Side-chain swaps in a minibinder against a Ner winged helix-turn-helix protein

The target was the Ner winged helix-turn-helix DNA-binding domain-containing protein from Enterobacterales.

Target sequence: MQLLKQDITHLFVDVGRDWSSKAIIAALDRKGVSLHDIEKDLCLKENTIRNVFYRKCGRYEDAIAQKIGISPAVIWPSRYPSNDRTAA

Starting binder sequence: SMVRMLERLLERMLRELARFYRRASPRTQRRIARVMRQMRRAMRKVRDSGLSARKKADKLEDIGAIHTLDLAIFAEIVRKEEAERRRRGQ

The predicted pose of the binder on its target:
């Protein structure tokens, strides 16, 4: 159950931990936006946006964060300096 | 069990929302209470379902994913409200 423990902790992380891909997709869905919509906006090939889940992709992170309405430093605190985690 | 662990984690999310509630303005309190009711209702539906443990866990995980945004939003709103009260000497 080591994998399950990590996954569950990540899903219920407070505002200081990276969001899971599932949480990001759910947040976009609440805004009426799919990853495919963002791919269209950025003129990307199908499934290219998903690279953001595996590595830092500033352009993709910015687009996703803008649609959700929260700073990318809140969504991916591990990818940004700690003083930038607050949405401001 | 996985279902029990997920229920405990969702209960932790509800406790965090309750902490934000106590610090929030009346308008924000109404928004937080609505989210907590939605979460509790969804958790009860899963608990009372005839679904397998695996399917129950999947649904509980979905509840957590859906409401992770709410935790981030209310943490920021409450932080801003407290800063504003401090500026006004309240």
């Amino acid at each position: 159950m080591q994998l399950l423990k990590q996954d569950i902790t990540h899903l219920f992380v407070d505002v200081g931990r990276d969001w899971s891909s599932k949480a990001i997709i759910a947040a976009l869905d609440r805004k009426g936006v799919s990853l495919h919509d963002i791919e269209k906006d950025l003129c990307l090939k199908e499934n290219t946006i998903r690279n953001v889940f595996y590595r830092k992709c500033g352009r993709y992170e910015d687009a996703i964060a803008q649609k959700i309405g929260i700073s990318p430093a809140v969504i991916w605190p591990s990818r940004y300096p700690s003083n930038d985690r607050t949405a401001a | 069990s996985m279902v029990r662990m997920l229920e405990r984690l969702l209960e932790r999310m509800l406790r965090e929302l309750a902490r934000f509630y106590r610090r929030a303005s009346p308008r924000t309190q109404r928004r937080i209470a609505r989210v907590m009711r939605q979460m509790r209702r969804a958790m009860r539906k899963v608990r009372d379902s005839g679904l397998s443990a695996r399917k129950k866990a999947d649904k509980l995980e979905d509840i957590g994913a859906i409401h992770t945004l709410d935790l981030a939003i209310f943490a920021e709103i409450v932080r801003k409200e407290e800063a504003e009260r401090r500026r006004r000497g309240q």

All structures and outcomes described here were computed, and none was measured.

The first trial swapped binder Gly64 to Trp and Thr68 to Leu, both in helix 3. Gly64 had grazed target Leu11 and Phe12, while Thr68 had hydrogen-bonded to the Leu11 backbone and rested against target Trp19 and Ala23. Under these swaps, predicted affinity moved downward. The variant could not be placed reliably on the target, and either the lost hydroxyl or the added bulk may have been responsible.

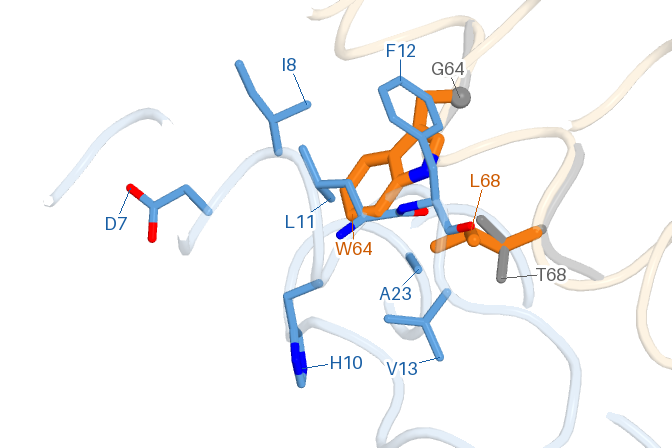
Binder Gly64 to Trp and Thr68 to Leu on the earlier pose, with old side chains gray, new ones orange, and target residues, including Leu11, Phe12 and Ala23, blue. In every panel, a dashed line is a polar contact in that particular model; the discussion ignores those that don't recur across predictions.

The second trial changed binder Thr68 to Ile together with Ile73 to Val, where the old isoleucine had brushed target Ile70. According to the prediction, this made the binder worse at holding the target. No dependable complex emerged. Isoleucine branches like threonine but lacks its hydroxyl, a possible cost that could not be separated from the second swap.

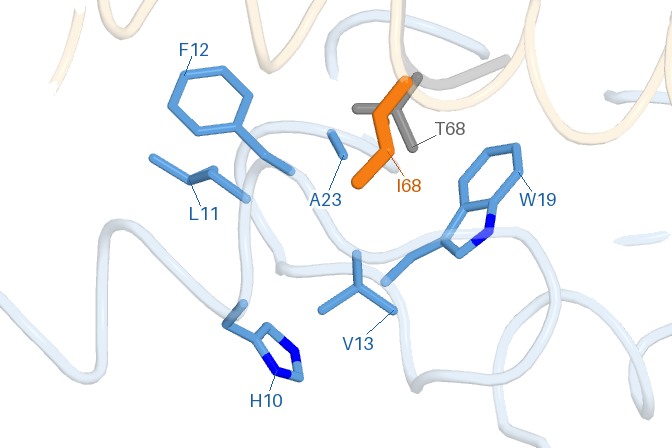
Binder Thr68 to Ile on the earlier pose, near target Leu11, Trp19 and Ala23.

The third trial altered binder Met13, a helix 1 residue lying against target Phe12, to Tyr. The modelled grip was thereby greatly loosened, and the binding position became uncertain. A rigid ring probably fitted poorly where flexible methionine had adapted to the phenylalanine.

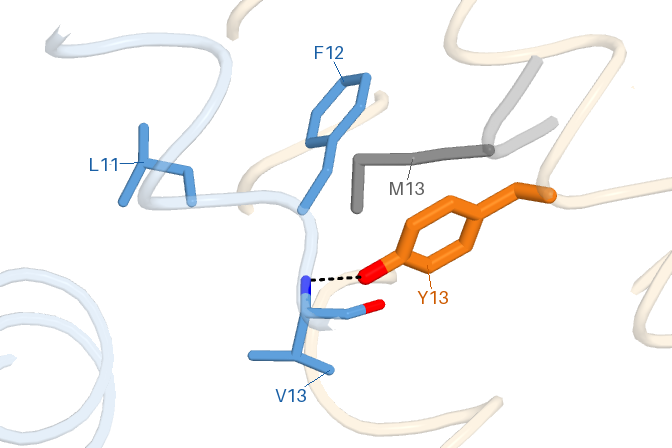
Binder Met13 to Tyr, beside target Leu11, Phe12 and Val13.

The fourth trial combined binder Leu6 to Phe, at a helix 1 contact with target Ile8 and Phe12, with binder Thr68 to Phe. Binding was expected to be weaker than the running best's. With no trustworthy structure, crowding by either ring and loss of the threonine hydroxyl remained conjectures.

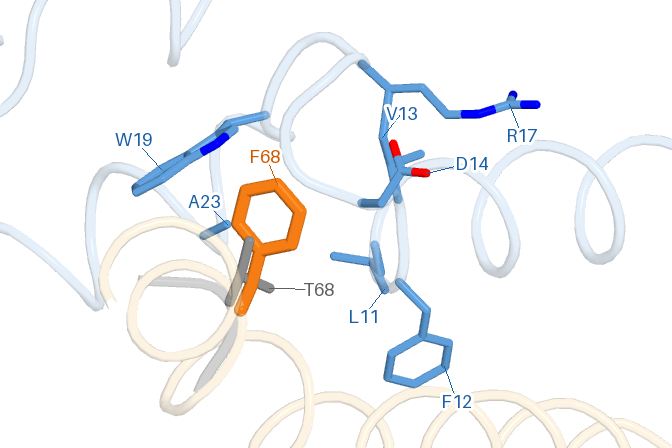
Binder Thr68 to Phe on the earlier pose, near target Leu11, Trp19 and Ala23.

The fifth trial swapped binder Glu76, a helix 3 residue without a consistent target partner, to Asp. Computed affinity declined, and the binder's placement was unresolved. The charge was unchanged, and the contacts did not explain the loss.

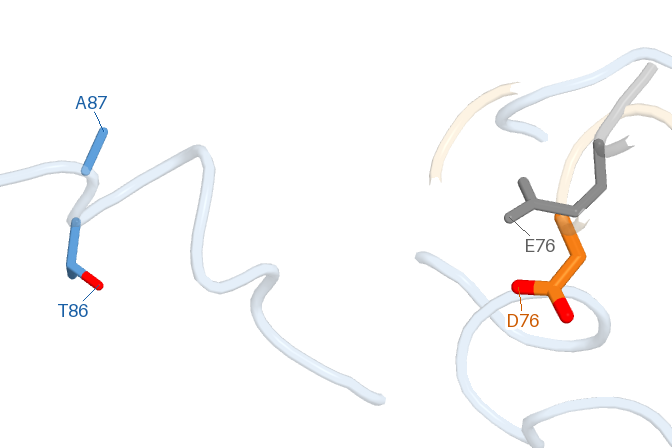
Binder Glu76 to Asp, with target Thr86 and Ala87.

The sixth trial paired binder Gly64 to Asn, at the edge of target Leu11 and Phe12, with binder Glu76 to Phe. Set against the running best, the variant's predicted binding was far inferior. No clear pose was obtained. Position 64 may have lacked room for a side chain, although losing Glu76 could also have mattered.

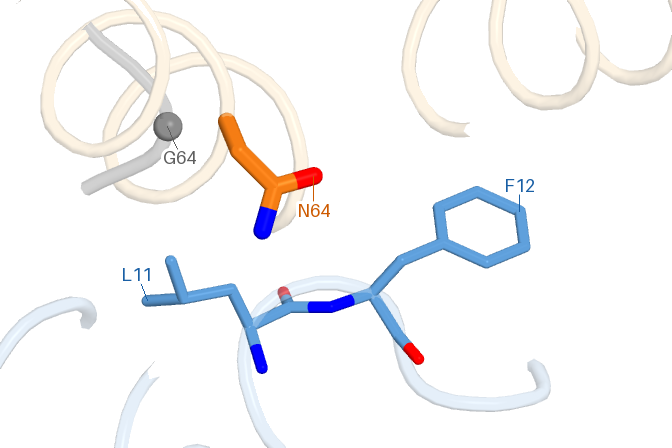
Binder Gly64 to Asn, beside target Leu11 and Phe12.

The seventh trial swapped binder Ala65 to Asn and Glu76 to Val. The alanine, in helix 3, had nestled against target Lys22 and Ala23. Under these swaps, modelled affinity fell steeply. The geometry was uncertain, but asparagine may have been too large for so close an approach to the target helix.

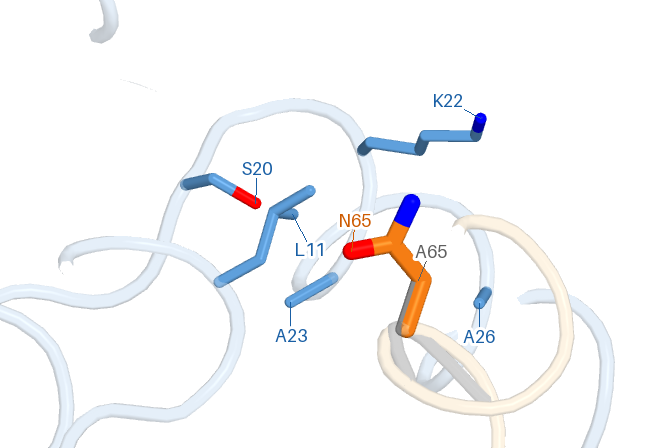
Binder Ala65 to Asn on the earlier pose, near target Lys22, Ala23 and Ala26.

The eighth trial changed binder Met13, the neighbour of target Phe12, to Leu. According to the prediction, the binder held the target less well, and it had no settled placement. Since tyrosine had also lost ground, the site seemed to prefer methionine's slender, unbranched chain to hydrophobicity alone.

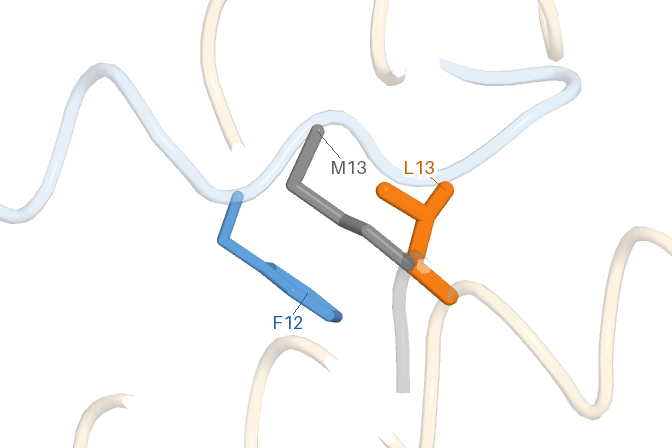
Binder Met13 to Leu, beside target Phe12.

The ninth trial altered binder Leu9 to Val and Gly64 to Ile. Leu9, in helix 1, had leaned on target Ile8 and Phe12, the latter also within reach of the glycine. The predicted grip was thereby much loosened, with no reliable complex to inspect. Bulk at position 64 was again a suspect, as was valine's modest tendency to form helices.

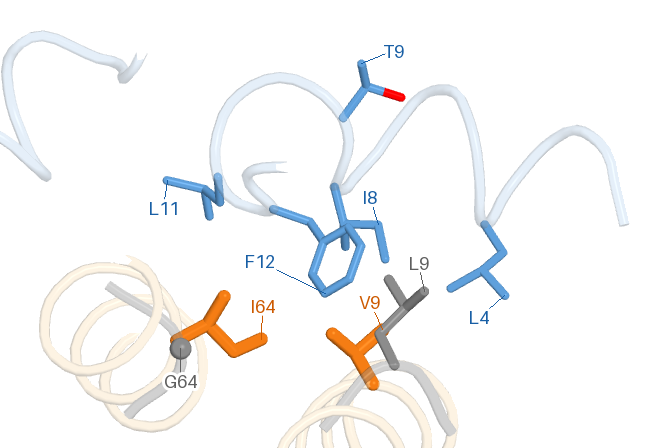
Binder Leu9 to Val and Gly64 to Ile, with target Ile8, Leu11 and Phe12.

The tenth trial swapped binder Leu9 to Ala, at the same contact with target Ile8 and Phe12. Binding was expected to be far stronger than the running best's, and the swap was carried forward. Ala9 retained only the contact with Phe12. Its small, helix-favoring side chain plausibly let the target ring settle closer to helix 1, so that fit mattered more than hydrophobic bulk.

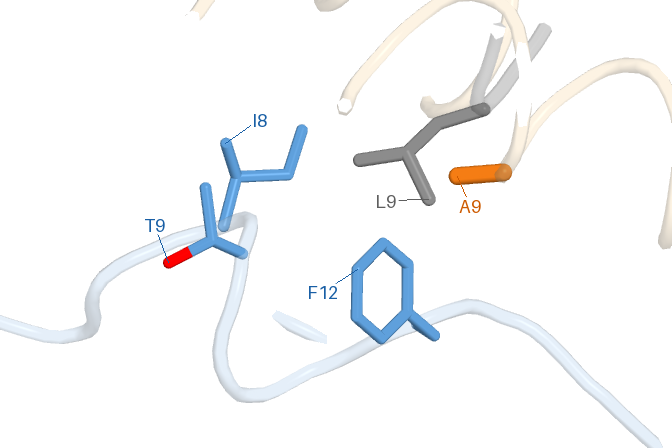
Binder Leu9 to Ala, beside target Ile8, Thr9 and Phe12.

The eleventh trial changed binder Ala75 to Asn and Glu76 to Ile, neither of which consistently touched the target in the new running best. Computed affinity held about steady, and neither swap was kept. Ile76 skimmed target Ile70, Thr86, Ala87 and Ala88, while Asn75 found no lasting partner. Binder Leu71 also met target Val13, and binder Arg79 met target Thr86, but the wider contact brought no evident benefit.

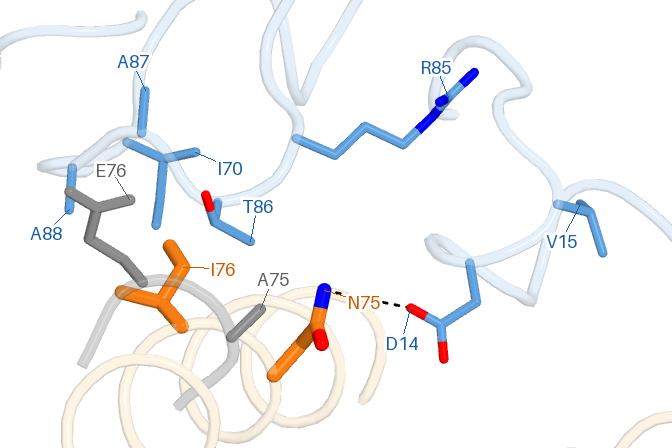
Binder Ala75 to Asn and Glu76 to Ile, with target Val15, Ile70 and Thr86.

The twelfth trial swapped binder Arg12 to Ala and Ala65 to Val. The arginine, in helix 1, had no regular partner, whereas Ala65 had abutted target Lys22 and Ala23. Against the running best, modelled binding was far inferior, and the pose was indeterminate. Crowding at position 65 would agree with the asparagine variant, though neither trial isolated it.

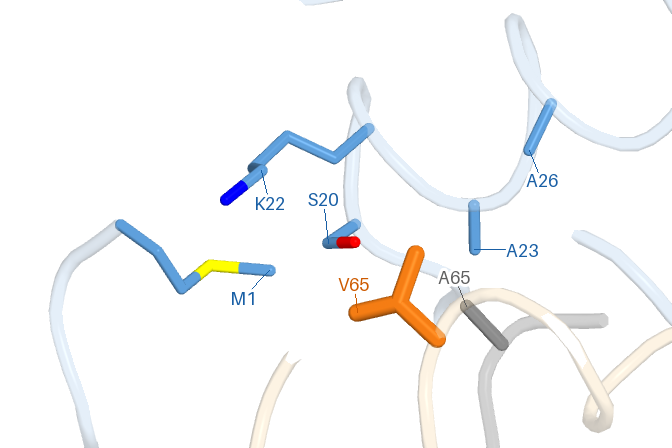
Binder Ala65 to Val, beside target Lys22, Ala23 and Ala26.

The thirteenth trial combined binder Ile66 to Tyr with Ala75 to Asn. Ile66, in helix 3, had made a backbone hydrogen bond to target Arg30, and Ala75 had no stable contact. Under these swaps, predicted affinity moved upward, and both were carried forward. Tyr66 kept the bond and also lay against Arg30, Asn75 lightly touched target Val15, and binder Arg12 gained a salt bridge to target Asp14. Aromatic rings pair well with arginine's flat, charged group, which made tyrosine a plausible contributor, but it was not tested alone.

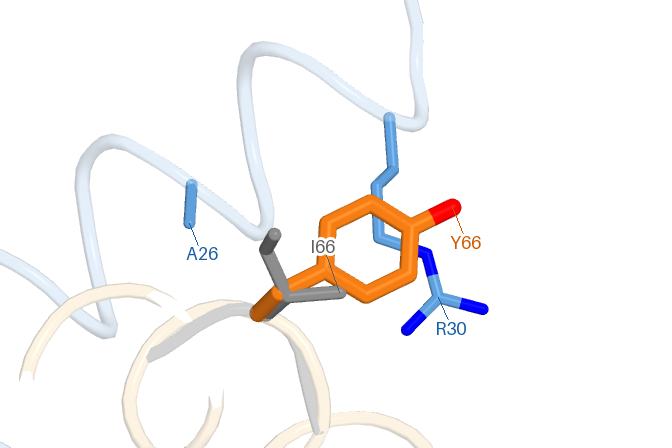
Binder Ile66 to Tyr, beside target Ala26 and Arg30.

The fourteenth trial changed binder Leu69 to Asp. This helix 3 leucine had sat among target Trp19, Ala27, Arg30 and Ile70. According to the prediction, the binder became far worse at holding the target. No credible pose remained, probably because a short, charged side chain is costly to bury in a largely nonpolar pocket.

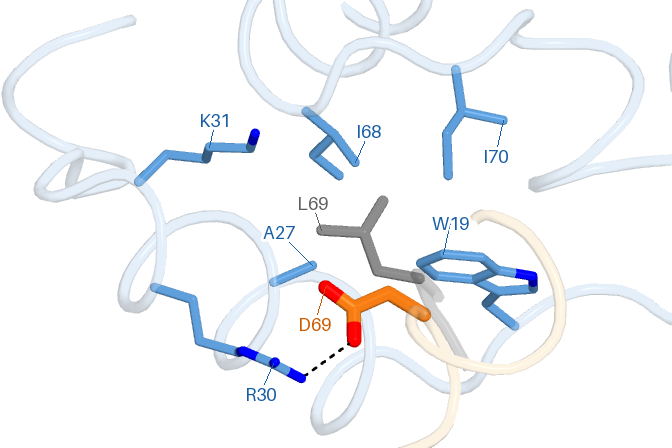
Binder Leu69 to Asp, among target Trp19, Ala27, Arg30 and Ile70.

The fifteenth trial altered binder Glu61 to Asp and Leu69 to Ala. Glu61, in helix 3, had formed a salt bridge with target Lys22, and Leu69 had filled the pocket just described. The computed grip was thereby loosened. Asp61 kept the bridge and reached target Leu11, but Ala69 touched only target Trp19. Binder Ile73 met target Ile70, while binder Arg12 lost its bridge to target Asp14. An underfilled pocket seemed the likeliest cause, though not an isolated one.

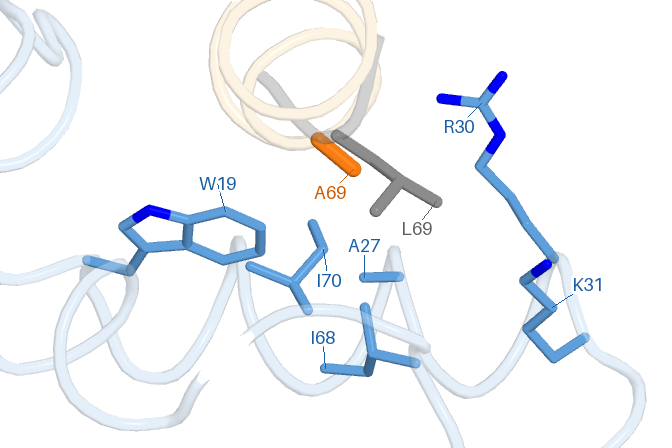
Binder Leu69 to Ala, among target Trp19, Ala27, Arg30 and Ile70.

The sixteenth trial swapped binder Glu61 to Arg and Tyr66 to Leu, replacing partners of target Lys22 and Arg30, respectively. Binding was expected to be far weaker than the running best's. The complex was poorly defined, but a positive charge facing lysine and the missing aromatic ring could each have contributed.

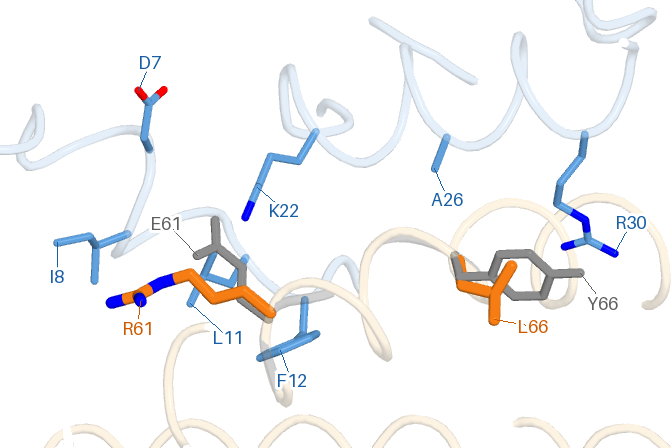
Binder Glu61 to Arg and Tyr66 to Leu on the earlier pose, near target Lys22 and Arg30.

The seventeenth trial changed binder Leu69 to Met and Ala72 to Val, a helical turn apart and both touching target Trp19 and Ile70. Predicted affinity declined sharply, and no convincing arrangement was found. The longer methionine or the wider valine may have disturbed a snug fit around the tryptophan.

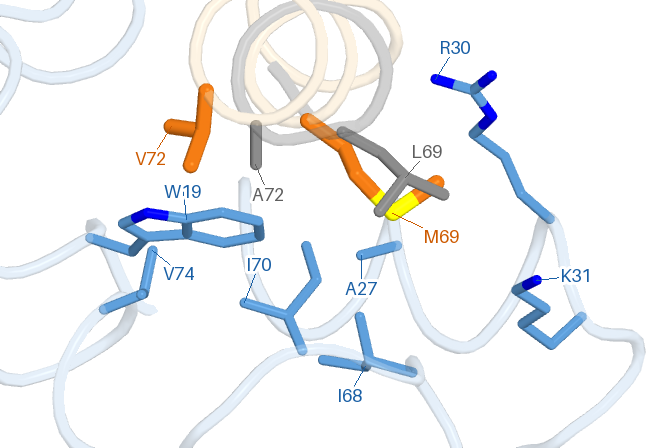
Binder Leu69 to Met and Ala72 to Val, with target Trp19, Ala27 and Ile70.

The eighteenth trial swapped binder Ile73, which had no persistent contact in the running best, to Leu. The two designs were about indistinguishable in modelled binding, so the swap was not kept. Leu73 rested on target Ile70, a contact that was perhaps too peripheral to matter.

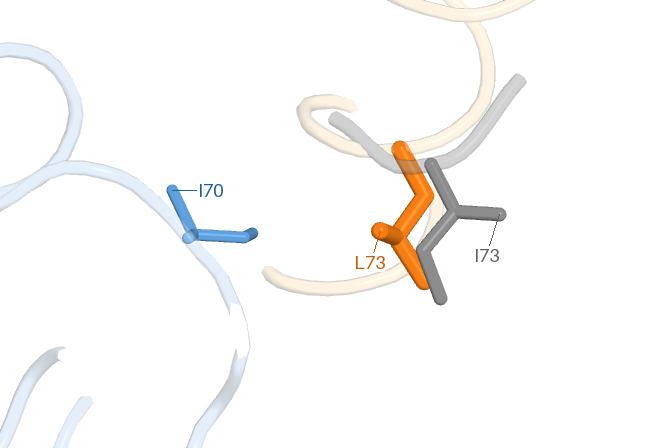
Binder Ile73 to Leu, beside target Ile70.

The best design overall came from the thirteenth trial and carried Leu9 to Ala, Ile66 to Tyr and Ala75 to Asn. It was predicted to bind far better than the starting design, with a confidently modelled interface.

Final binder sequence: SMVRMLERALERMLRELARFYRRASPRTQRRIARVMRQMRRAMRKVRDSGLSARKKADKLEDIGAYHTLDLAIFNEIVRKEEAERRRRGQ

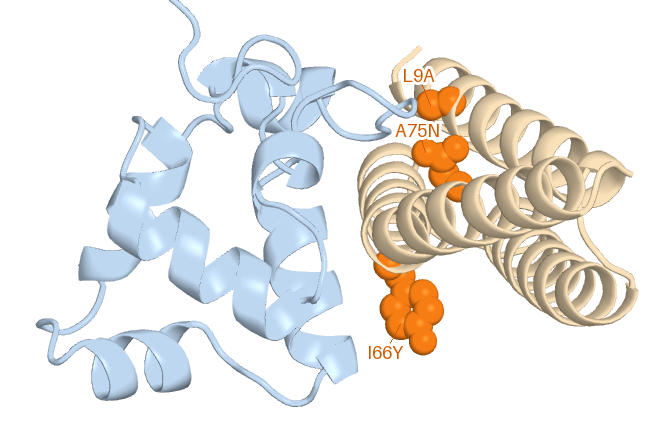
The final complex, with the target pale blue, the binder pale orange, and the side chains that differ from the start as orange spheres.

The predictions favored a binder that met this target with two closely fitted helices. On helix 1, binder Leu6, Ala9, Leu10 and Met13 gathered around target Phe12, with binder Met2 against target Ile8. Single swaps supported a small alanine at position 9 and a flexible methionine at 13. On helix 3, the preferred residues were leucine at 69 in the pocket beside target Trp19, alanines at 65 and 72, and threonine at 68, which still touched target Trp19 and Ala23 in the final model, though without its initial hydrogen bond.

Around this core, the models favored complementary charges: binder Glu61 and Asp62 opposite target Lys22, binder Asp70 and the ring of Tyr66 at target Arg30, and binder Arg12 opposite target Asp14. They argued against aspartate at binder position 69 and, for unexplained reasons, at 76. On the less certain evidence of paired swaps, they also disfavored larger side chains at binder positions 64, 65, 68 and 72, alanine or methionine at 69, and a positive charge at 61.